# Side chains at the interface of a phosphopantetheine adenylyltransferase minibinder

The target is bacterial phosphopantetheine adenylyltransferase, an enzyme of coenzyme A biosynthesis. The site is a largely hydrophobic surface made of β-strands and neighbouring helices and loops, with a few charged residues among them.

Target sequence: MSRTAVYPGTFDPPTLGHMDIIGRAASMFDRLVVGVFTNSAKSPLFSIEERLAIMERETSGLNGRIEVRSAKGLLVDFAASVGAVTIVRGLRNASDFDYEAQMAGINGQLAPDIDTIFLVAEPRLQPISSTLVRDIARGGGSVAAFVTPAVAAELQSRLGA

Starting binder, 81 residues: MIEVSFRKEENSLIADFTVREGDEVHQFSIELPYRRDENGKIRFFAFIFRGSSDKLFAYQVFARLMAQEEFQRRIIENIDR

Backbone model:
């Protein structure tokens, strides 16, 4: 039976930590759907269309069947809509599990047939968050250690570095 | 009462839980795939839950235990043995 997983995020922008998780999840399942969630309560740096284009480019070189889709509403509804049996969550470190476990528990009550697995990012990638990346870029600093060269160029173009 | 036993498999530690609350018994397992980094430090890269009839309960139990340095040390010790 083909196993489909969903990896949700805002990806504003995607980081090397996100790409690490995507690559590993793609090897564990027959199909990985990267769900780019809209969040109207935040002011994203990149539009949803821009984030989809970035994610499609960044995942095109990875092995495995990876699809990128926009998503909104409840994560479990999105996961069901794409036929997923598993939600993949990334942890920046092992001690950061408490919050993700609570959210996964709620999702498990809402959709008992969908499991959650937790992937821990590579240690050297663990401190990297999109918020940190945006802060560094806005401050005129180099983000080359935290994102791919193409994403760094997108940030530089957007922020006028 | 929470009882945890450990089994070591190739590149994974399995934690088997039996949690007793009055007359209720909850059983589940968590697979902790790991590797050693270049300094020999153990790094976990997934938490995979199996066998739980109540997923929220299982996640909450593990989350509380992982917040304790004592429990994290037990995990490492069982890998090193």
């Amino acid at each position: 039976m083909s196993r489909t997983a969903v990896y949700p995020g805002t990806f504003d922008p995607p980081t090397l930590g996100h790409m690490d998780i995507i690559g590993r999840a793609a090897s564990m399942f027959d199909r990985l759907v990267v769900g780019v969630f809209t969040n109207s309560a935040k002011s994203p740096l990149f539009s949803i269309e821009e984030r989809l284009a970035i994610m499609e480019r960044e995942t095109s070189g990875l092995n495995g069947r990876i699809e990128v889709r926009s998503a909104k509403g409840l994560l479990v509804d999105f996961a069901a809509s794409v036929g997923a049996v598993t939600i993949v969550r990334g942890l920046r470190n092992a001690s950061d599990f408490d919050y993700e476990a609570q959210m996964a528990g709620i999702n498990g009550q809402l959709a008992p047939d969908i499991d959650t697995i937790f992937l821990v990012a590579e240690p050297r990638l663990q401190p990297i968050s999109s918020t940190l990346v945006r802060d560094i870029a806005r401050g005129g600093g180099s983000v080359a250690a935290f994102v791919t060269p193409a994403v760094a160029a997108e940030l530089q173009s957007r922020l006028g570095a | 009462m929470i009882e945890v036993s450990f089994r070591k498999e190739e590149n994974s530690l399995i934690a088997d839980f039996t949690v007793r609350e009055g007359d209720e018994v909850h059983q589940f397992s968590i697979e902790l795939p790991y590797r050693r980094d270049e300094n020999g430090k153990i790094r976990f890269f997934a938490f995979i839950f199996r066998g739980s009839s109540d997923k929220l309960f299982a996640y909450q139990v593990f989350a509380r235990l992982m917040a304790q340095e004592e429990f994290q040390r037990r995990i490492i010790e069982n890998i090193d043995r």

All structures and binding outcomes here are computed predictions, not experimental measurements. Each variant is made from, and compared with, the best design so far, called the reference.

## 1. F47L and F49L

Changing two phenylalanines in the binder's fifth strand, F47L and F49L, is expected to hurt. Neither this variant nor the starting design is placed on the target with confidence, so there are no reliable contacts to explain the difference. The starting design remains the reference.

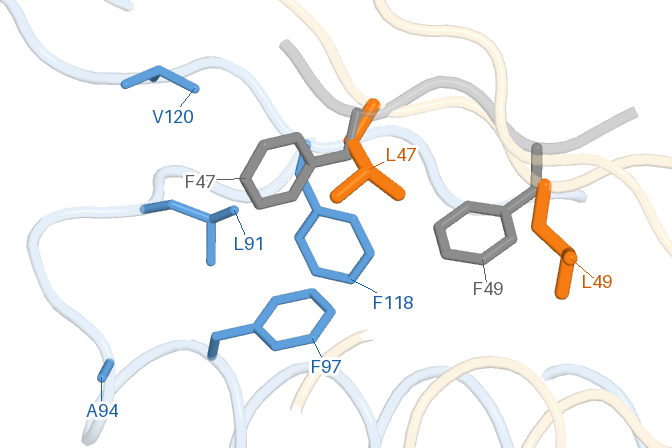
F47L and F49L near target L91, A94, F97, F118 and V120, with old side chains gray, new ones orange and target residues blue. Each close-up shows one of several predicted models, with close polar atoms joined by dashes; the discussion ignores those that don't recur across predictions.

## 2. F45A and L56A

With F45A in a binder loop and L56A in its first helix, the variant comes out ahead in the prediction. The binder now takes a defined position. Its A45 backbone hydrogen-bonds to target R24 and to the backbone of target V120, while its A56 rests against target G105.

Smaller side chains plausibly allow this close approach, although neither mutation can be credited alone. Both are carried forward in the new reference.

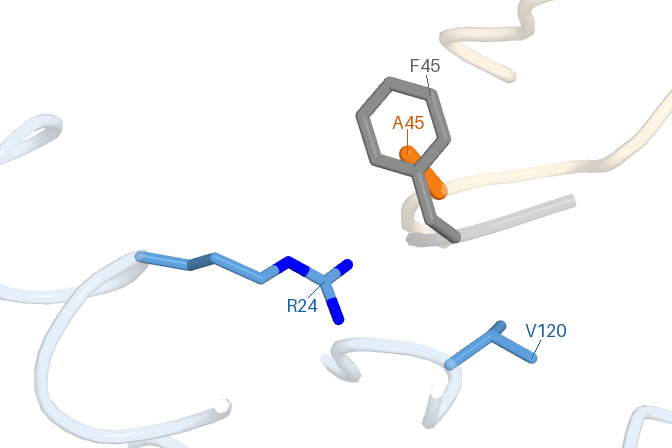
F45A beside target R24 and V120.

## 3. A45W and A46I

The modelled interaction gets much weaker with A45W and A46I, where the binder's loop enters its fifth strand. In the reference, binder A45 makes the backbone hydrogen bonds and A46 lies against target L119. With both enlarged, the binder has no reliable placement. Crowding is a likely cause, at either position or both, and the pair is dropped.

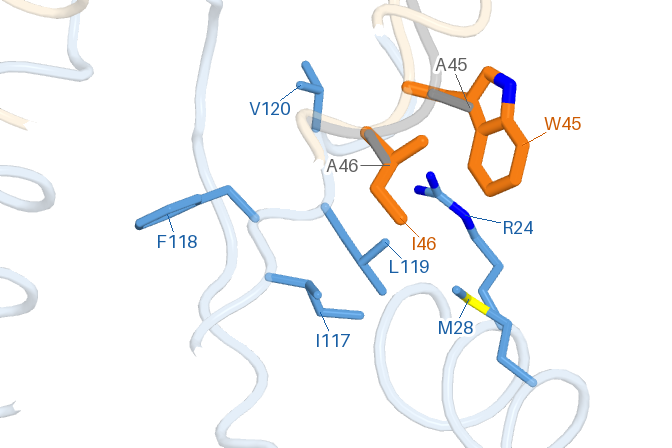
A45W and A46I with target R24, M28 and I117 through V120.

## 4. Y59F

Y59F, in the binder's first helix, comes out behind in the prediction. The tyrosine covers target A101, A104, G105 and F118, spanning helix and strand, whereas the phenylalanine variant cannot be docked with confidence. Only the hydroxyl is removed, so it appears to matter, but no identified hydrogen bond explains why. Y59 stays.

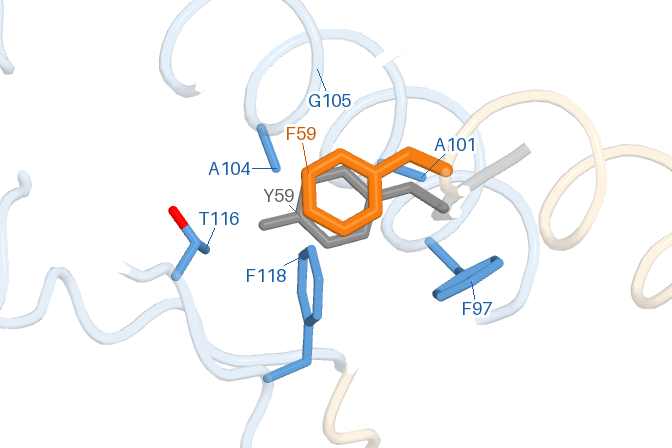
Y59F among target F97, A101, A104, G105, T116 and F118.

## 5. R43W

In the binder's fourth strand, R43W is expected to help. Arginine packs only against target P123, while tryptophan extends across A121, E122 and P123. A broad, flat indole suits a proline ring and the nonpolar parts of its neighbours, and that coverage seems to outweigh a lost salt bridge between binder R35 and target E122. This variant becomes the reference.

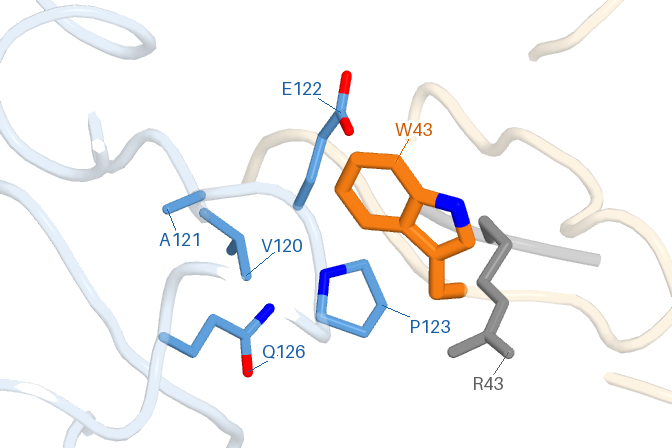
R43W beside target V120, A121, E122, P123 and Q126.

## 6. Y59I and Q60F

Two adjacent helix mutations, Y59I and Q60F, put the binder far behind in the prediction. Its I59 still touches target A101 and F118 but no longer reaches A104 or G105. Its F60 meets target A101, where glutamine had no consistent partner.

Elsewhere, binder R64 gains a salt bridge to target D98, and binder K55 loses a hydrogen bond to the backbone of target P112. The new contacts may be poor compensation for the tyrosine ring, though the two mutations are not separated here. Neither is kept.

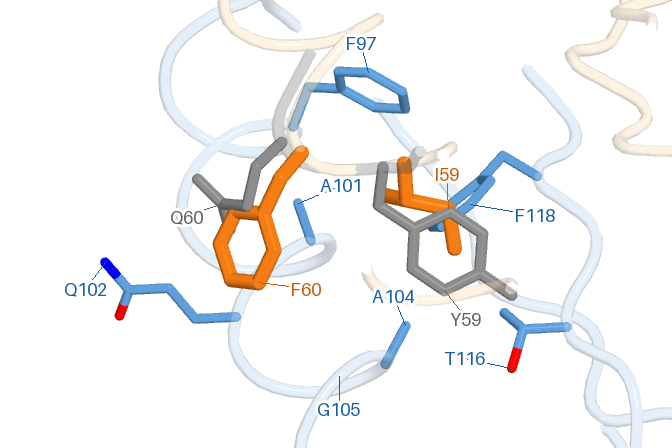
Y59I and Q60F with target residues including A101, A104, G105 and F118.

## 7. W43F

When W43F puts a smaller ring on the binder's fourth strand, the modelled interaction gets weaker. Phenylalanine holds on to target P123 but gives up A121 and E122. The salt bridge from binder R35 to target E122 returns without making up the difference. Taken with the arginine result, this suggests that the area covered matters more than aromatic character alone. W43 is retained.

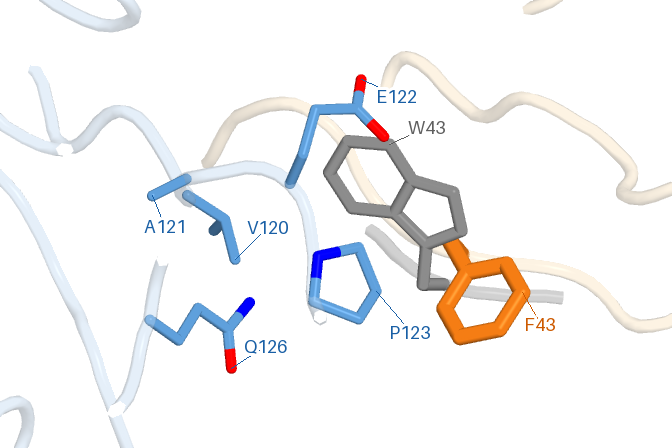
W43F near target V120 through P123 and Q126.

## 8. A63I

A63I, in the binder's first helix, is expected to hurt considerably. Alanine sits against target F97. Isoleucine touches both F97 and A101, and binder K55 picks up a contact with target D115. The added contacts do not account for the decline, but a bulky β-branched residue may fit poorly here, and it generally favors a helix less than alanine does. The reference is unchanged.

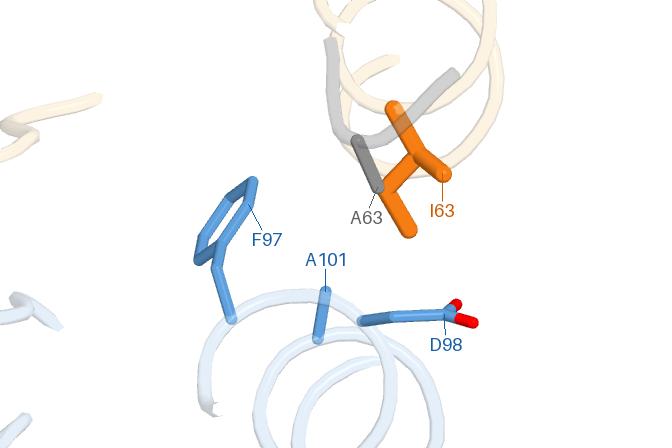
A63I facing target F97, D98 and A101.

## 9. R35Q

The variant carrying R35Q, in the binder's third strand, falls behind in the prediction. The arginine lies close to target R24, another positive charge, while glutamine makes no persistent contact. Removing a like-charge pair would ordinarily look favorable, so these contacts leave the result unexplained. R35 stays in the reference.

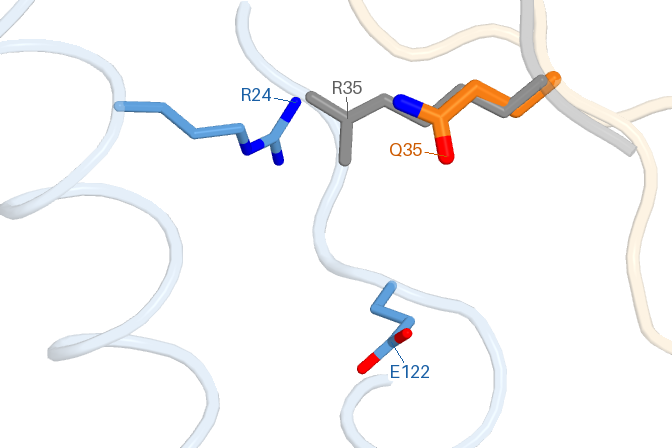
R35Q with target R24 and E122.

## 10. A45S and F49I

Combining A45S in the loop with F49I in the fifth strand makes the modelled interaction much weaker. In the reference, binder A45 hydrogen-bonds to target R24 and V120, and binder F49 packs against target F97 and F118. The variant no longer has a dependable position. Serine adds little bulk, which makes the loss of aromatic packing a tempting explanation, but either mutation could be responsible. Both are set aside.

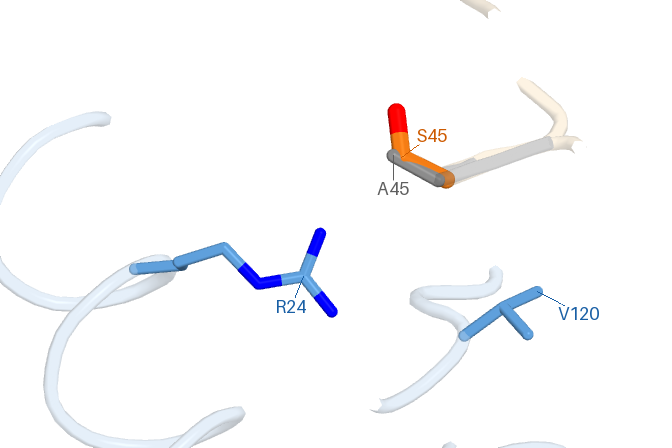
A45S next to target R24 and V120.

## 11. A45L

On its own, the loop mutation A45L is expected to hurt. Leucine preserves both backbone hydrogen bonds, to target R24 and V120. Binder W43 even gains a hydrogen bond to the backbone of target A121, and binder F47 comes against target V120.

Nothing in these contacts reveals the cost. The position can evidently accommodate a larger side chain, but its hydrogen bonds come from the main chain and do not require one. Alanine is kept.

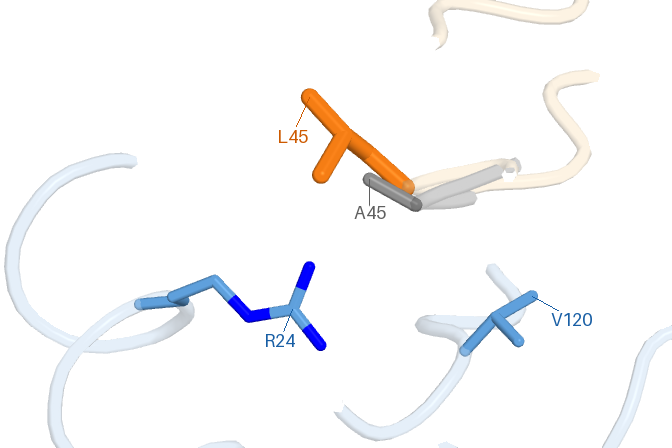
A45L alongside target R24 and V120.

## 12. Q60R

Q60R, in the binder's first helix, leaves the prediction essentially unchanged. Neither glutamine nor arginine engages the target consistently, which probably explains why one long polar side chain can stand in for the other. The reference keeps Q60.

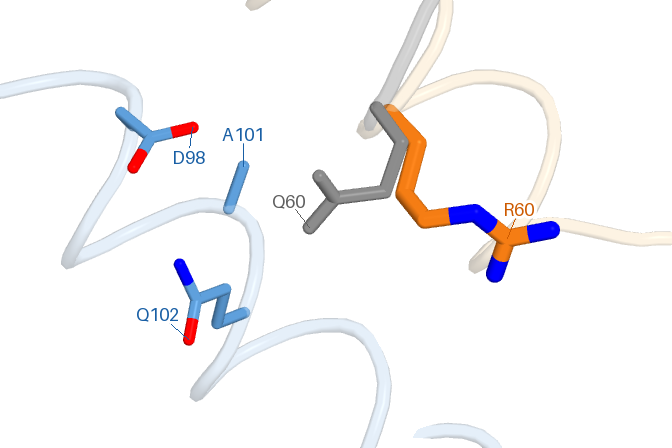
Q60R near target D98, A101 and Q102.

## 13. Y59R

With Y59R in the same helix, the variant comes out far behind in the prediction. The tyrosine's packing against target A101, A104, G105 and F118 gives way to an uncertain placement of the whole binder. A flexible, charged side chain is presumably a poor match for this nonpolar patch. Since phenylalanine also falls short, the preference seems to involve both ring and hydroxyl, and Y59 remains.

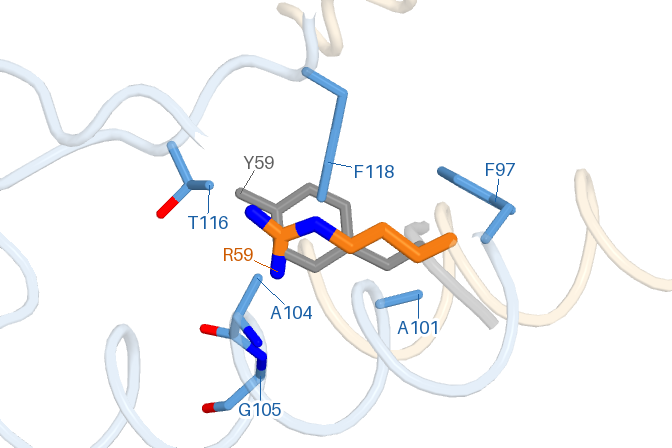
Y59R with target F97, A101, A104, G105, T116 and F118.

## 14. A45T and A46Y

Together, A45T and A46Y are expected to hurt badly. The binder's two alanines supply backbone hydrogen bonds to target R24 and V120 and packing against target L119, and their replacement leaves no trustworthy bound arrangement. As with A45W and A46I, the segment may lie too close to the target strand for both residues to grow. Position 46 is not varied alone, so its share is uncertain. Both alanines stay.

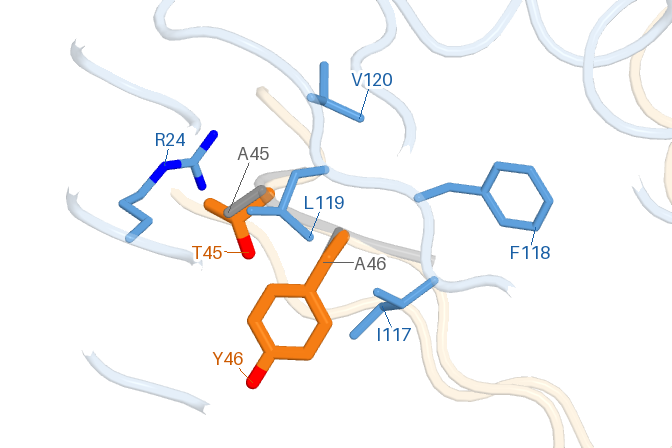
A45T and A46Y beside target R24 and I117 through V120.

## 15. F44V

The modelled interaction gets much stronger with F44V, in the binder's fourth strand. Both phenylalanine and valine only graze target V120, so direct contact does not explain the gain. The changes appear elsewhere: binder R35 now packs against target R24, and binder F47 against target V120.

Valine favors β-strand geometry and takes up less room, so it may help the surrounding residues settle onto the target. This variant is the new reference.

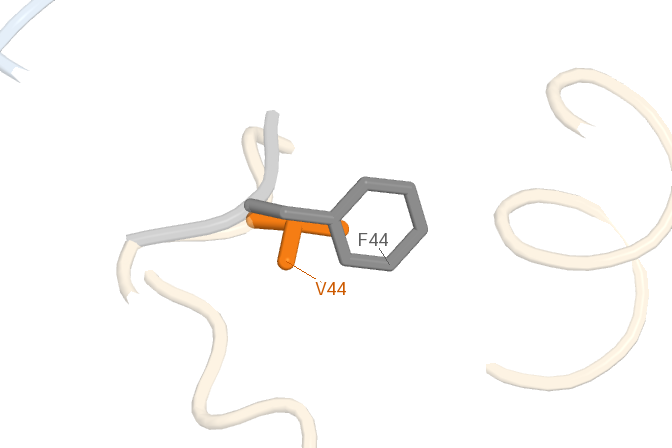
F44V, with no target residue near enough to be drawn.

## 16. A63V

A63V, in the binder's first helix, comes out behind in the prediction. Valine keeps alanine's contact with target F97 and adds D98, but binder F47 and M66 both lose touch with target A94. As with isoleucine, a larger, β-branched side chain adds a local contact yet may disturb how the helix sits. The mutation is not kept.

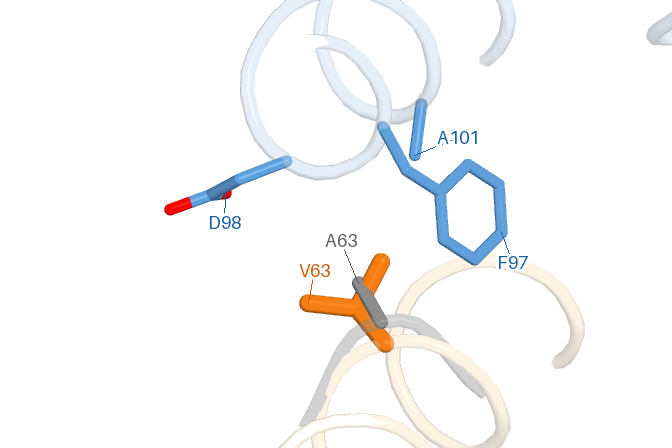
A63V opposite target F97, D98 and A101.

## What this target wants from a binder

The best design is variant 15, which carries R43W, F44V, F45A and L56A. It comes out far ahead of the start in the prediction and has a confidently modelled interface.

Final binder sequence: MIEVSFRKEENSLIADFTVREGDEVHQFSIELPYRRDENGKIWVAAFIFRGSSDKAFAYQVFARLMAQEEFQRRIIENIDR

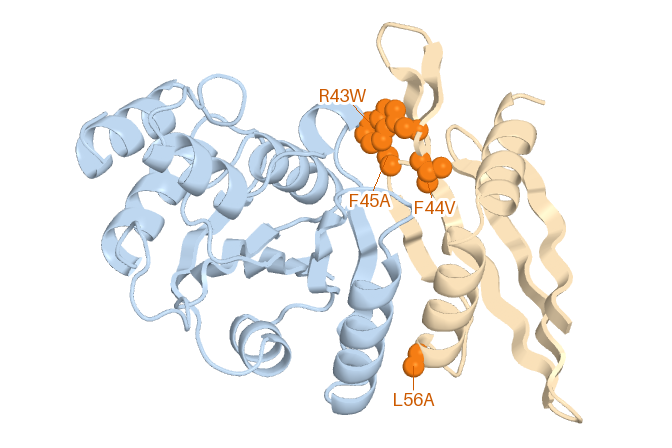
The whole final complex, with the target pale blue, the binder pale orange and side chains that differ from the start as orange spheres.

The predictions favor a binder that pairs its backbone with the target's strand. Binder A45 and F47 hydrogen-bond to the main chain of target V120 and F118, respectively, and binder A46 lies against target L119. Alanine is the preferred residue among those tried at 45 and 46. Just before them, the model favors valine at 44, apparently for indirect reasons, and tryptophan at 43 to cover target R24, A121, E122 and P123.

Aromatic residues carry much of the modelled packing. Binder F47 and F49 both meet target F97 and F118, with F47 also reaching target L91, A94 and V120, although neither is mutated alone. From the binder's helix, Y59 covers target A101, A104, G105 and F118, while F62 touches target F97 and M66 target A94. The small binder residues A56 and A63 fit against target G105 and F97, respectively. Among the charged residues, binder K55 forms a salt bridge with target D115, and arginine is preferred to glutamine at binder position 35 despite the nearby positive charge.

The predictions argue against enlarging the binder's 45–46 pair, putting β-branched residues at 63, replacing Y59, or shrinking the aromatic side chains at 43, 47 and 49. Extra contacts alone are an unreliable guide. The favored pattern is broad rings over the target's nonpolar patches and small side chains where the two proteins come closest.